Q: The target is a glyoxalase-like domain-containing protein, and the binder is an antibody Fv.

Target sequence: MHRSRIGVVLIDHPDASYDASAAFWAGARGGARRSSEAPGAEPYESLDRLPGEVMLELQRTGAGTPPRVHLDIETDDVEAEVARVTALGATVHERREGYVILADPGGLLFCVVPVQTGDAFAQHATTWE

Starting Fv: VH: QVQLQESGPGLVKPSETLSLTCTVSGFSVSKHPWHWVRQAPGKGLEWLGVIFIGGLTKYNTPFTSRLTISVDTSKNQFSLKLSSVTAADTAVYYCARGYYTYLDHWGQGTLVTVSS VL: EIVLTQSPDFQSVTPKEKVTITCRASQSVSKELHWYQQKPDQSPKLLIKHASKLVSGIPSRFSGSGSGTDFTLTINSLEAEDAATYYCQQSTTGLRTFGQGTKLEIK

Backbone model:
Amino acid sequence: MHRSRIGVVLIDHPDASYDASAAFWAGARGGARRSSEAPGAEPYESLDRLPGEVMLELQRTGAGTPPRVHLDIETDDVEAEVARVTALGATVHERREGYVILADPGGLLFCVVPVQTGDAFAQHATTWE
Amino acid sequence: QVQLQESGPGLVKPSETLSLTCTVSGFSVSKHPWHWVRQAPGKGLEWLGVIFIGGLTKYNTPFTSRLTISVDTSKNQFSLKLSSVTAADTAVYYCARGYYTYLDHWGQGTLVTVSS
Amino acid sequence: EIVLTQSPDFQSVTPKEKVTITCRASQSVSKELHWYQQKPDQSPKLLIKHASKLVSGIPSRFSGSGSGTDFTLTINSLEAEDAATYYCQQSTTGLRTFGQGTKLEIK
């Protein structure tokens, strides 16, 4: 028995387009981007959370990588959640320390990660048998 | 605890459909992905396909037009149909349980001979 | 399609020898490579998962290593019961592929 949910939506941009996209998406949500004290120093920055306290994040990716969106499934048991999603048709792309990168059946990458949203996880996660 | 047993005709005529069933004991067929693998006499293992939870199937490329894998939850079974068989389809057929990306439990295998 | 090429195809060995079997993938499979043993007239049995993790109940003389394209199964002090055919298997694209097999015979 374990719990999981989609807890993070990530907007990925390489360095060349990252700052413009961070400003755009902050404005698209009706807010403003927080100032960075060291431009290019942060690999991630958060925007205001989505309904259900789902995190919305921008991620700075490597040069030449395409802009994309990916999802993180947060869980209290990474190995159990990986077993669950691979039983649905996901493949394991790469195992990292503490989390796993997978592909859905069509090749879209996503991650299974430890709990990211604190108390919101307990409020919104689905319990699996 | 998990046990798999293949069943079906041992002899199939060319051009007909090979039909096999795997009976699952000790676990629910609805809670795991299920695979078929075959082995021609004296040859290596050949993966045929998988059915995932929710019904998504994937088949090995040479078999996409001839192979159907399905689940019968009321009988706790899953099955294989391979149409238009030839002598090249003569093999021992194994059913197996998927876990992560590997096959952790295998049936005993059943020989199917395609002959006139 | 990812092709797995094992080496050697066949090896005749003496008990207590160290035996090494290789599996080379045509593309990176990261650590998603698994090893199976098939004894004569038996079903395959999973030995090693994720390149190097020994399955519970498998003797510790078996070990695996590798990542990416080059993988090795090692049997450290071979026993007569290890006479079998060994297969590697990958699954990085949703399709499963087996190597052609390596048959070990004991003198």

Where is the site?

A: It covers a target helix from Glu79 to Leu88, the loop residue Gly89, a strand from Thr91 to Arg95, and Pro105 in another loop. Binder residues are labelled heavy-chain or light-chain, and numbering is sequential along each chain. All structures and outcomes here are computed, with no experimental measurement behind them.

Q: With the starting design as the baseline, heavy-chain Y99M would impair recognition of the target. True?

A: True, predicted recognition is severely impaired. Heavy-chain Tyr99, in CDR-H3, rests against Ala83 on the target helix. With methionine, no reliable bound arrangement emerges, suggesting that a flexible chain cannot replace the ring.

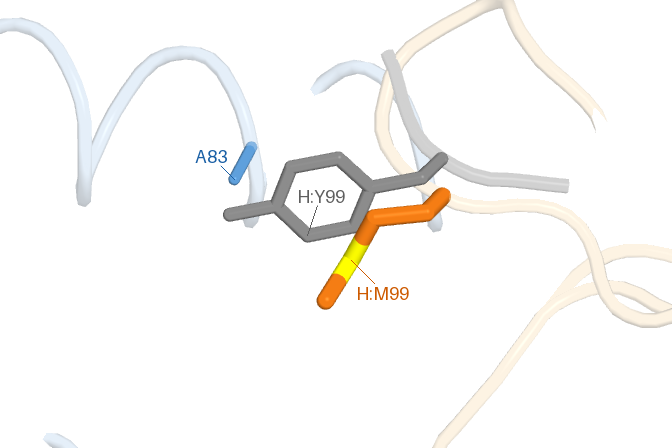
Heavy-chain Y99M beside target Ala83, with the old side chain gray, the new one orange and the target blue. Here and below, any dashes link polar atoms that lie close in one sampled model; the text follows the consensus of the predictions, so the two can differ.

Q: How would light-chain E32M change engagement with the target?

A: Predicted engagement is about unchanged. The CDR-L1 glutamate touches target Val92 and forms a salt bridge with target Arg95. Methionine lies against both, while heavy-chain Tyr100 trades a hydrogen bond to the target's Glu79 backbone for one to Arg95. The salt bridge appears replaceable, but the baseline stays.

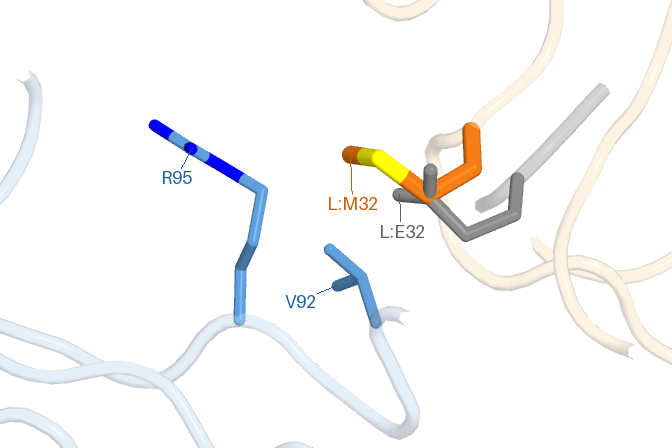
Light-chain E32M with target Val92 and Arg95.

Q: Is heavy-chain I53D favourable or unfavourable for binding?

A: Strongly unfavourable, as predicted. In CDR-H2, heavy-chain Ile53 sits against target Ala87 and Leu88 and makes a backbone-to-backbone hydrogen bond with Ala87. The mutant cannot be placed confidently, plausibly because burying a charge against these nonpolar residues is costly.

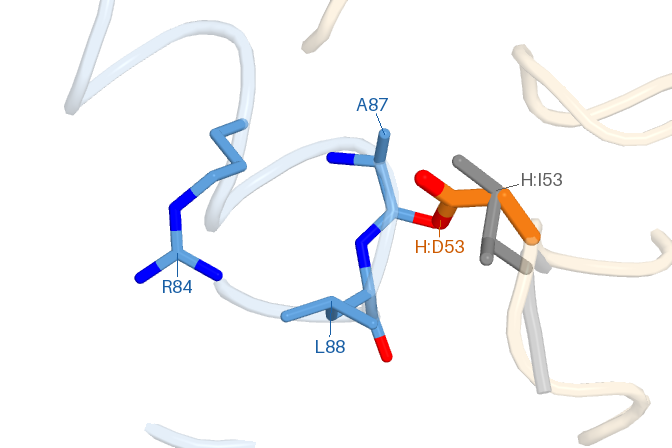
Heavy-chain I53D overlaid on the baseline pose, near target Arg84, Ala87 and Leu88.

Q: Do heavy-chain V29I and F52Y with light-chain E32L make the binder stick better?

A: No, predicted binding stays roughly level, so none is kept. Heavy-chain position 29 makes no stable target contact either way. Heavy-chain Tyr52 covers target Ala87, Leu88 and Gly89, as phenylalanine does. Light-chain Leu32 gives up the salt bridge but touches target Val92 and Arg95, much like methionine.

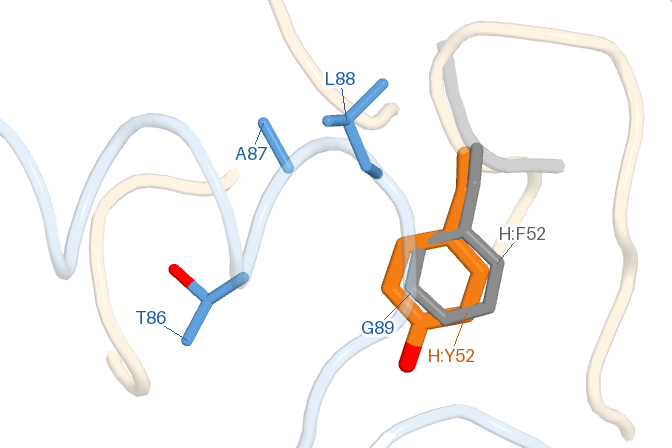
Heavy-chain F52Y with target Ala87, Leu88 and Gly89.

Q: Heavy-chain P33Y would impair recognition. True?

A: True, and the predicted loss is large. The compact CDR-H1 proline meets target Ala87, whereas tyrosine yields no dependable complex. There may be too little room for its ring beside the helix.

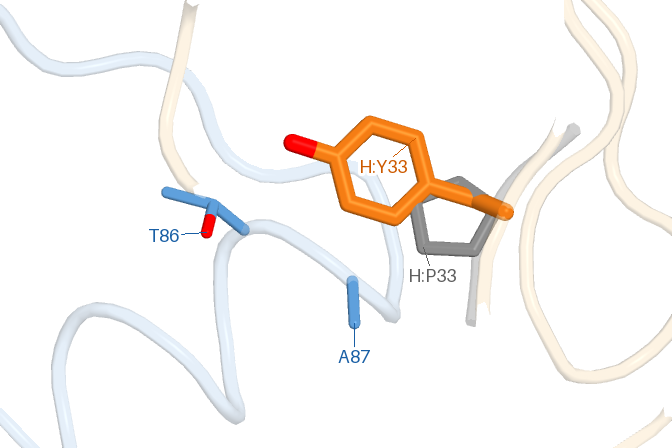
Heavy-chain P33Y with target Thr86 and Ala87.

Q: What would heavy-chain Y99N do to engagement?

A: It greatly weakens predicted engagement. The ring lying on target Ala83 is gone, and the binder's placement becomes uncertain. Since polar asparagine and nonpolar methionine both fail, tyrosine's size or shape probably matters.

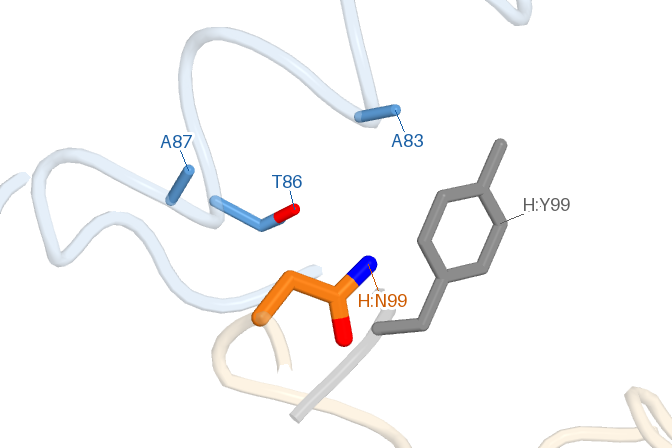
Heavy-chain Y99N with target Ala83, Thr86 and Ala87.

Q: Are heavy-chain F52L and I53M with light-chain T93S favourable or unfavourable?

A: Very unfavourable in the prediction, with no credible docking. The heavy-chain mutations reshape two side chains covering target Ala87 and Leu88, while light-chain Thr93 only grazes target Thr91. Disturbed CDR-H2 packing is the likelier cause, though no mutation is isolated.

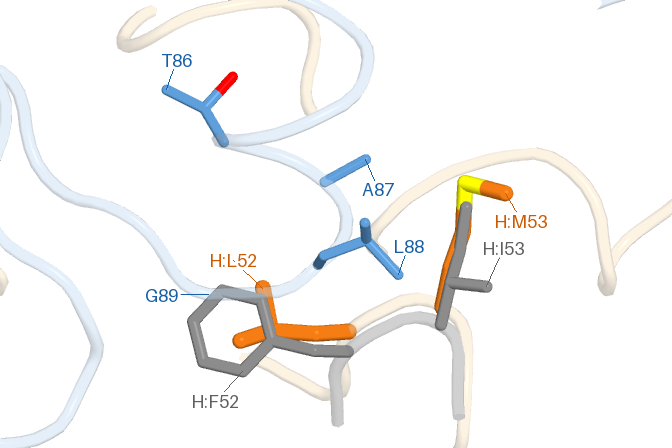
Heavy-chain F52L and I53M with target Ala87, Leu88 and Gly89.

Q: Does heavy-chain G54L with light-chain S30D help the binder stick?

A: Yes, predicted binding improves, and this mutant becomes the baseline. Heavy-chain Leu54 reaches target Leu88, a nonpolar contact that glycine lacks. Light-chain Ser30 only brushes target His93 and Glu94, whereas aspartate presses against Glu94, despite their like charges, and hydrogen-bonds to the target's Arg95 backbone. Either mutation could supply the gain. Heavy-chain Tyr99 loses its contact with target Ala83, so that contact alone may not explain the tyrosine's importance.

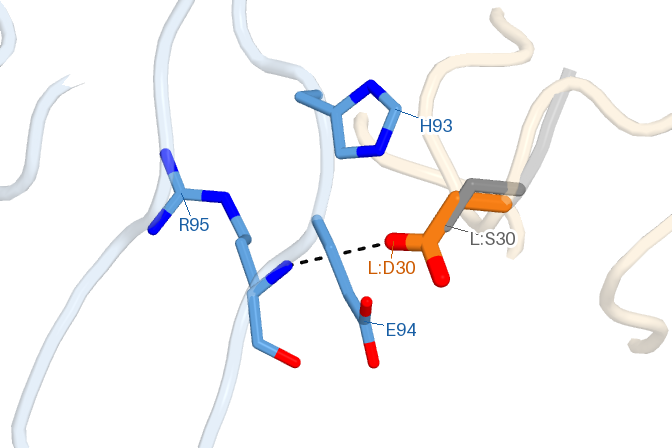
Light-chain S30D with target His93, Glu94 and Arg95.

Q: Heavy-chain L56F with light-chain H50R would impair recognition. True?

A: True, predicted recognition is impaired. At heavy-chain position 56, both side chains touch target Pro105. In CDR-L2, histidine scarcely reaches target Arg95, while arginine lies against it, bringing two positive charges together. Heavy-chain Tyr100 gains contacts, but heavy-chain Phe52 leaves target Ala87, and heavy-chain Lys58 loses a hydrogen bond to the target's Pro105 backbone. Repulsion or a shifted CDR-H2 could be responsible.

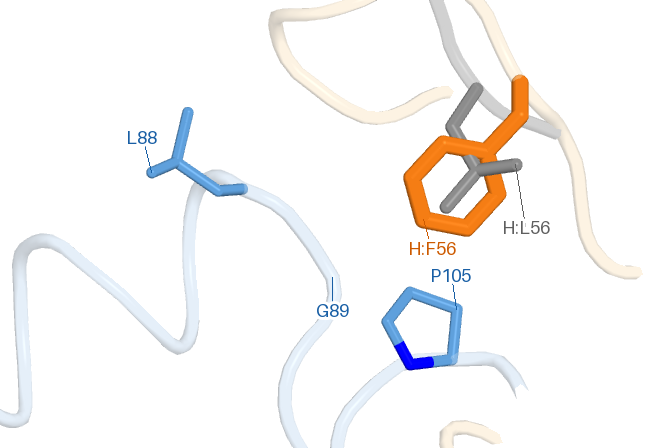
Heavy-chain L56F with target Leu88, Gly89 and Pro105.

Q: How would heavy-chain F52V with light-chain D30Y and R96P change engagement?

A: Predicted engagement falls sharply, leaving no trustworthy placement. Valine removes the ring over target Ala87 to Gly89, and tyrosine replaces the aspartate bonded to the target's Arg95 backbone. Light-chain Arg96 hardly meets target Thr91, but proline could distort CDR-L3. These effects cannot be separated.

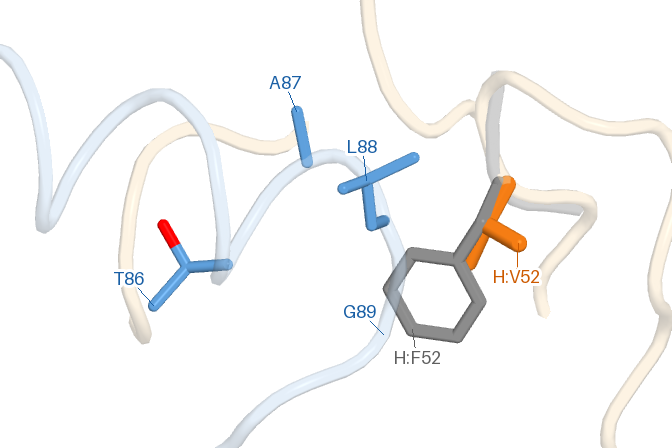
Heavy-chain F52V overlaid on the baseline pose, near target Ala87, Leu88 and Gly89.

Q: Is heavy-chain F52H with light-chain G94H favourable or unfavourable?

A: Neither; the prediction looks neutral, and the baseline stays. Heavy-chain His52 preserves the ring's contacts with target Ala87 to Gly89. In CDR-L3, glycine skims target Thr91, while histidine touches target Ala90, Thr91 and Pro105 and hydrogen-bonds to the target backbone at Gly89, Asp104 and Pro105. The contacts do not explain why this brings no gain.

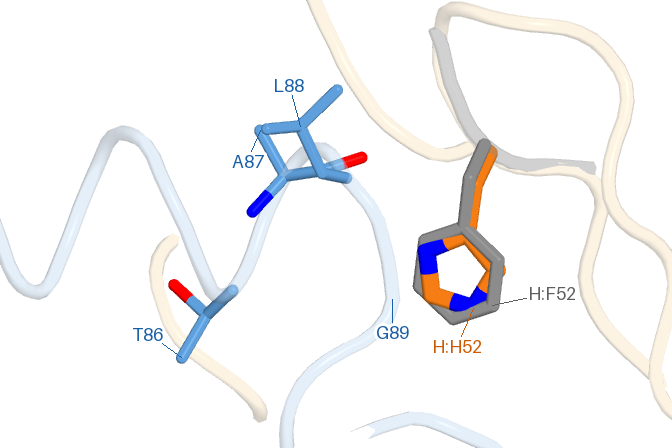
Heavy-chain F52H with target Ala87, Leu88 and Gly89.

Q: Does the binder hold on better with heavy-chain F52Y and Y100S plus light-chain D30S?

A: Yes, predicted binding improves, and all three enter the baseline. Heavy-chain Tyr52 keeps phenylalanine's contacts. Heavy-chain Ser100 gives up tyrosine's hydrogen bonds to target Glu79 and its contact with Val82, but still touches target Ala83 and makes a backbone hydrogen bond with target Thr86. Alongside it, heavy-chain Tyr99 regains target Ala83, and heavy-chain Thr101 meets target Val92.

The restored light-chain Ser30 keeps aspartate's contacts without a negative charge beside target Glu94. Relief of that repulsion and a resettled CDR-H3 may both contribute.

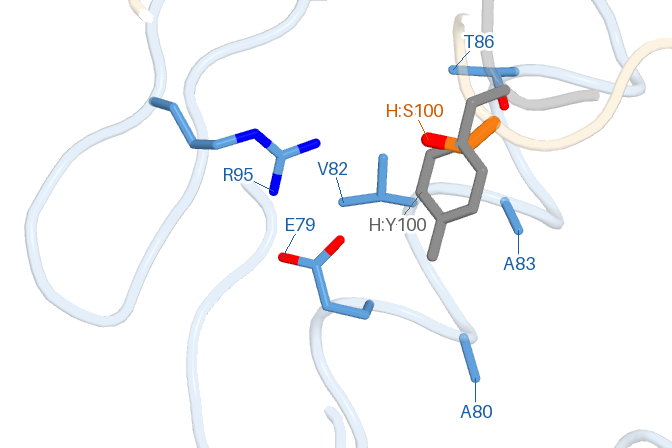
Heavy-chain Y100S with target Glu79, Val82, Ala83 and Thr86.

Q: Light-chain S30M with E32Y would impair recognition. True?

A: True, predicted recognition is far poorer, with no convincing bound arrangement. The serine hydrogen-bonds to the backbone of target Arg95, and the glutamate pairs with its charge. Two bulkier side chains may crowd CDR-L1 against the strand.

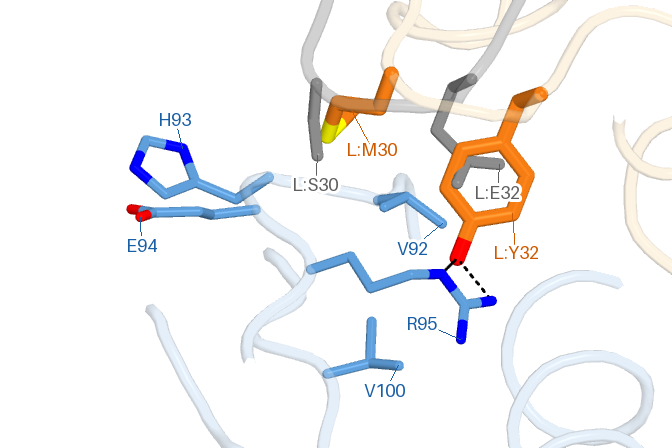
Light-chain S30M and E32Y with target Val92, His93, Glu94 and Arg95.

Q: How would light-chain S30D, E32L and T92K alter engagement?

A: They weaken predicted engagement greatly. Light-chain Asp30 loses serine's hydrogen bond to target Arg95 and scarcely reaches Glu94. Light-chain Leu32 keeps target Val92 but loses Arg95. Light-chain Lys92 bonds to the target's His93 backbone, where threonine only skirts the strand. Aspartate and leucine are each tolerated in earlier mutants, so the lysine or the combined release of Arg95 may be the cause.

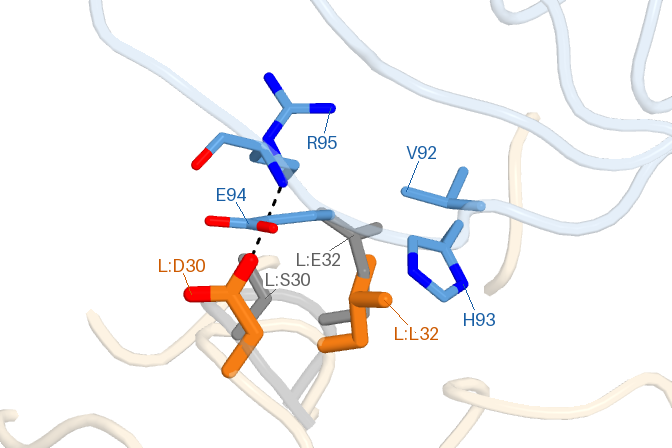
Light-chain E32L and S30D with target Val92, His93, Glu94 and Arg95.

Q: Is light-chain S91Q favourable or unfavourable for binding?

A: Favourable by prediction, and it joins the baseline. The CDR-L3 serine makes only glancing contact with target Thr91. Glutamine lies along target Thr91 and Val92 and hydrogen-bonds to the Val92 backbone. Its extra length probably brings the amide within reach of the strand.

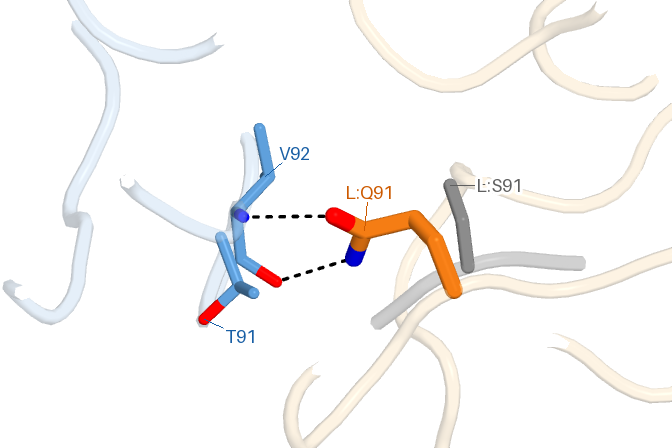
Light-chain S91Q with target Thr91 and Val92.

Q: Which design comes out best overall?

A: That last mutant, which differs from the start by heavy-chain F52Y, G54L and Y100S and light-chain S91Q. Its predicted binding is far better than the start's, although confidence in the modelled interface is moderate.

Final Fv: VH: QVQLQESGPGLVKPSETLSLTCTVSGFSVSKHPWHWVRQAPGKGLEWLGVIYILGLTKYNTPFTSRLTISVDTSKNQFSLKLSSVTAADTAVYYCARGYSTYLDHWGQGTLVTVSS VL: EIVLTQSPDFQSVTPKEKVTITCRASQSVSKELHWYQQKPDQSPKLLIKHASKLVSGIPSRFSGSGSGTDFTLTINSLEAEDAATYYCQQQTTGLRTFGQGTKLEIK

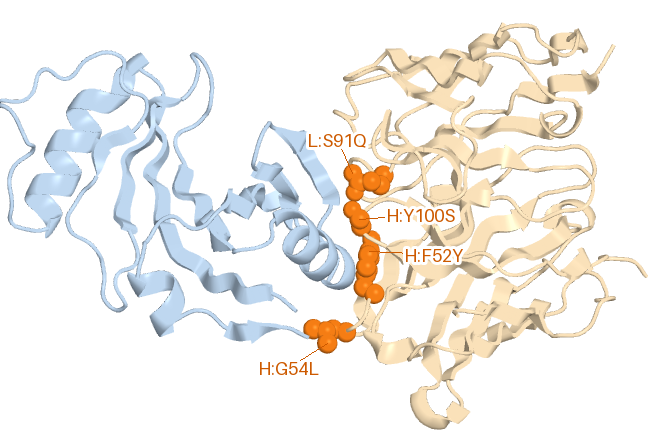
The final complex, with the target pale blue, the binder pale orange and side chains that differ from the start as orange spheres.

Q: What does this target want from a binder?

A: Around target Ala87 and Leu88, the predictions favour largely nonpolar cover from the heavy chain: compact Pro33, a ring at position 52, Ile53 and probably Leu54, with Leu56 against target Pro105. In CDR-H3, they favour heavy-chain Tyr99 beside target Ala83, while position 100 can be small and Thr101 meets target Val92.

Along the strand, they favour uncharged polar residues that bond to the target backbone, most clearly light-chain Gln91, and also light-chain Ser30. Light-chain Lys31 and Glu32 both meet target Arg95, though methionine can stand in for the glutamate.

They disfavour tyrosine at heavy-chain position 33, aspartate at 53, and methionine or asparagine at 99. Less certainly, since the evidence comes from combined mutations, they argue against aliphatic side chains at heavy-chain position 52, bulk at light-chain position 30, and a light-chain arginine at position 50 facing target Arg95.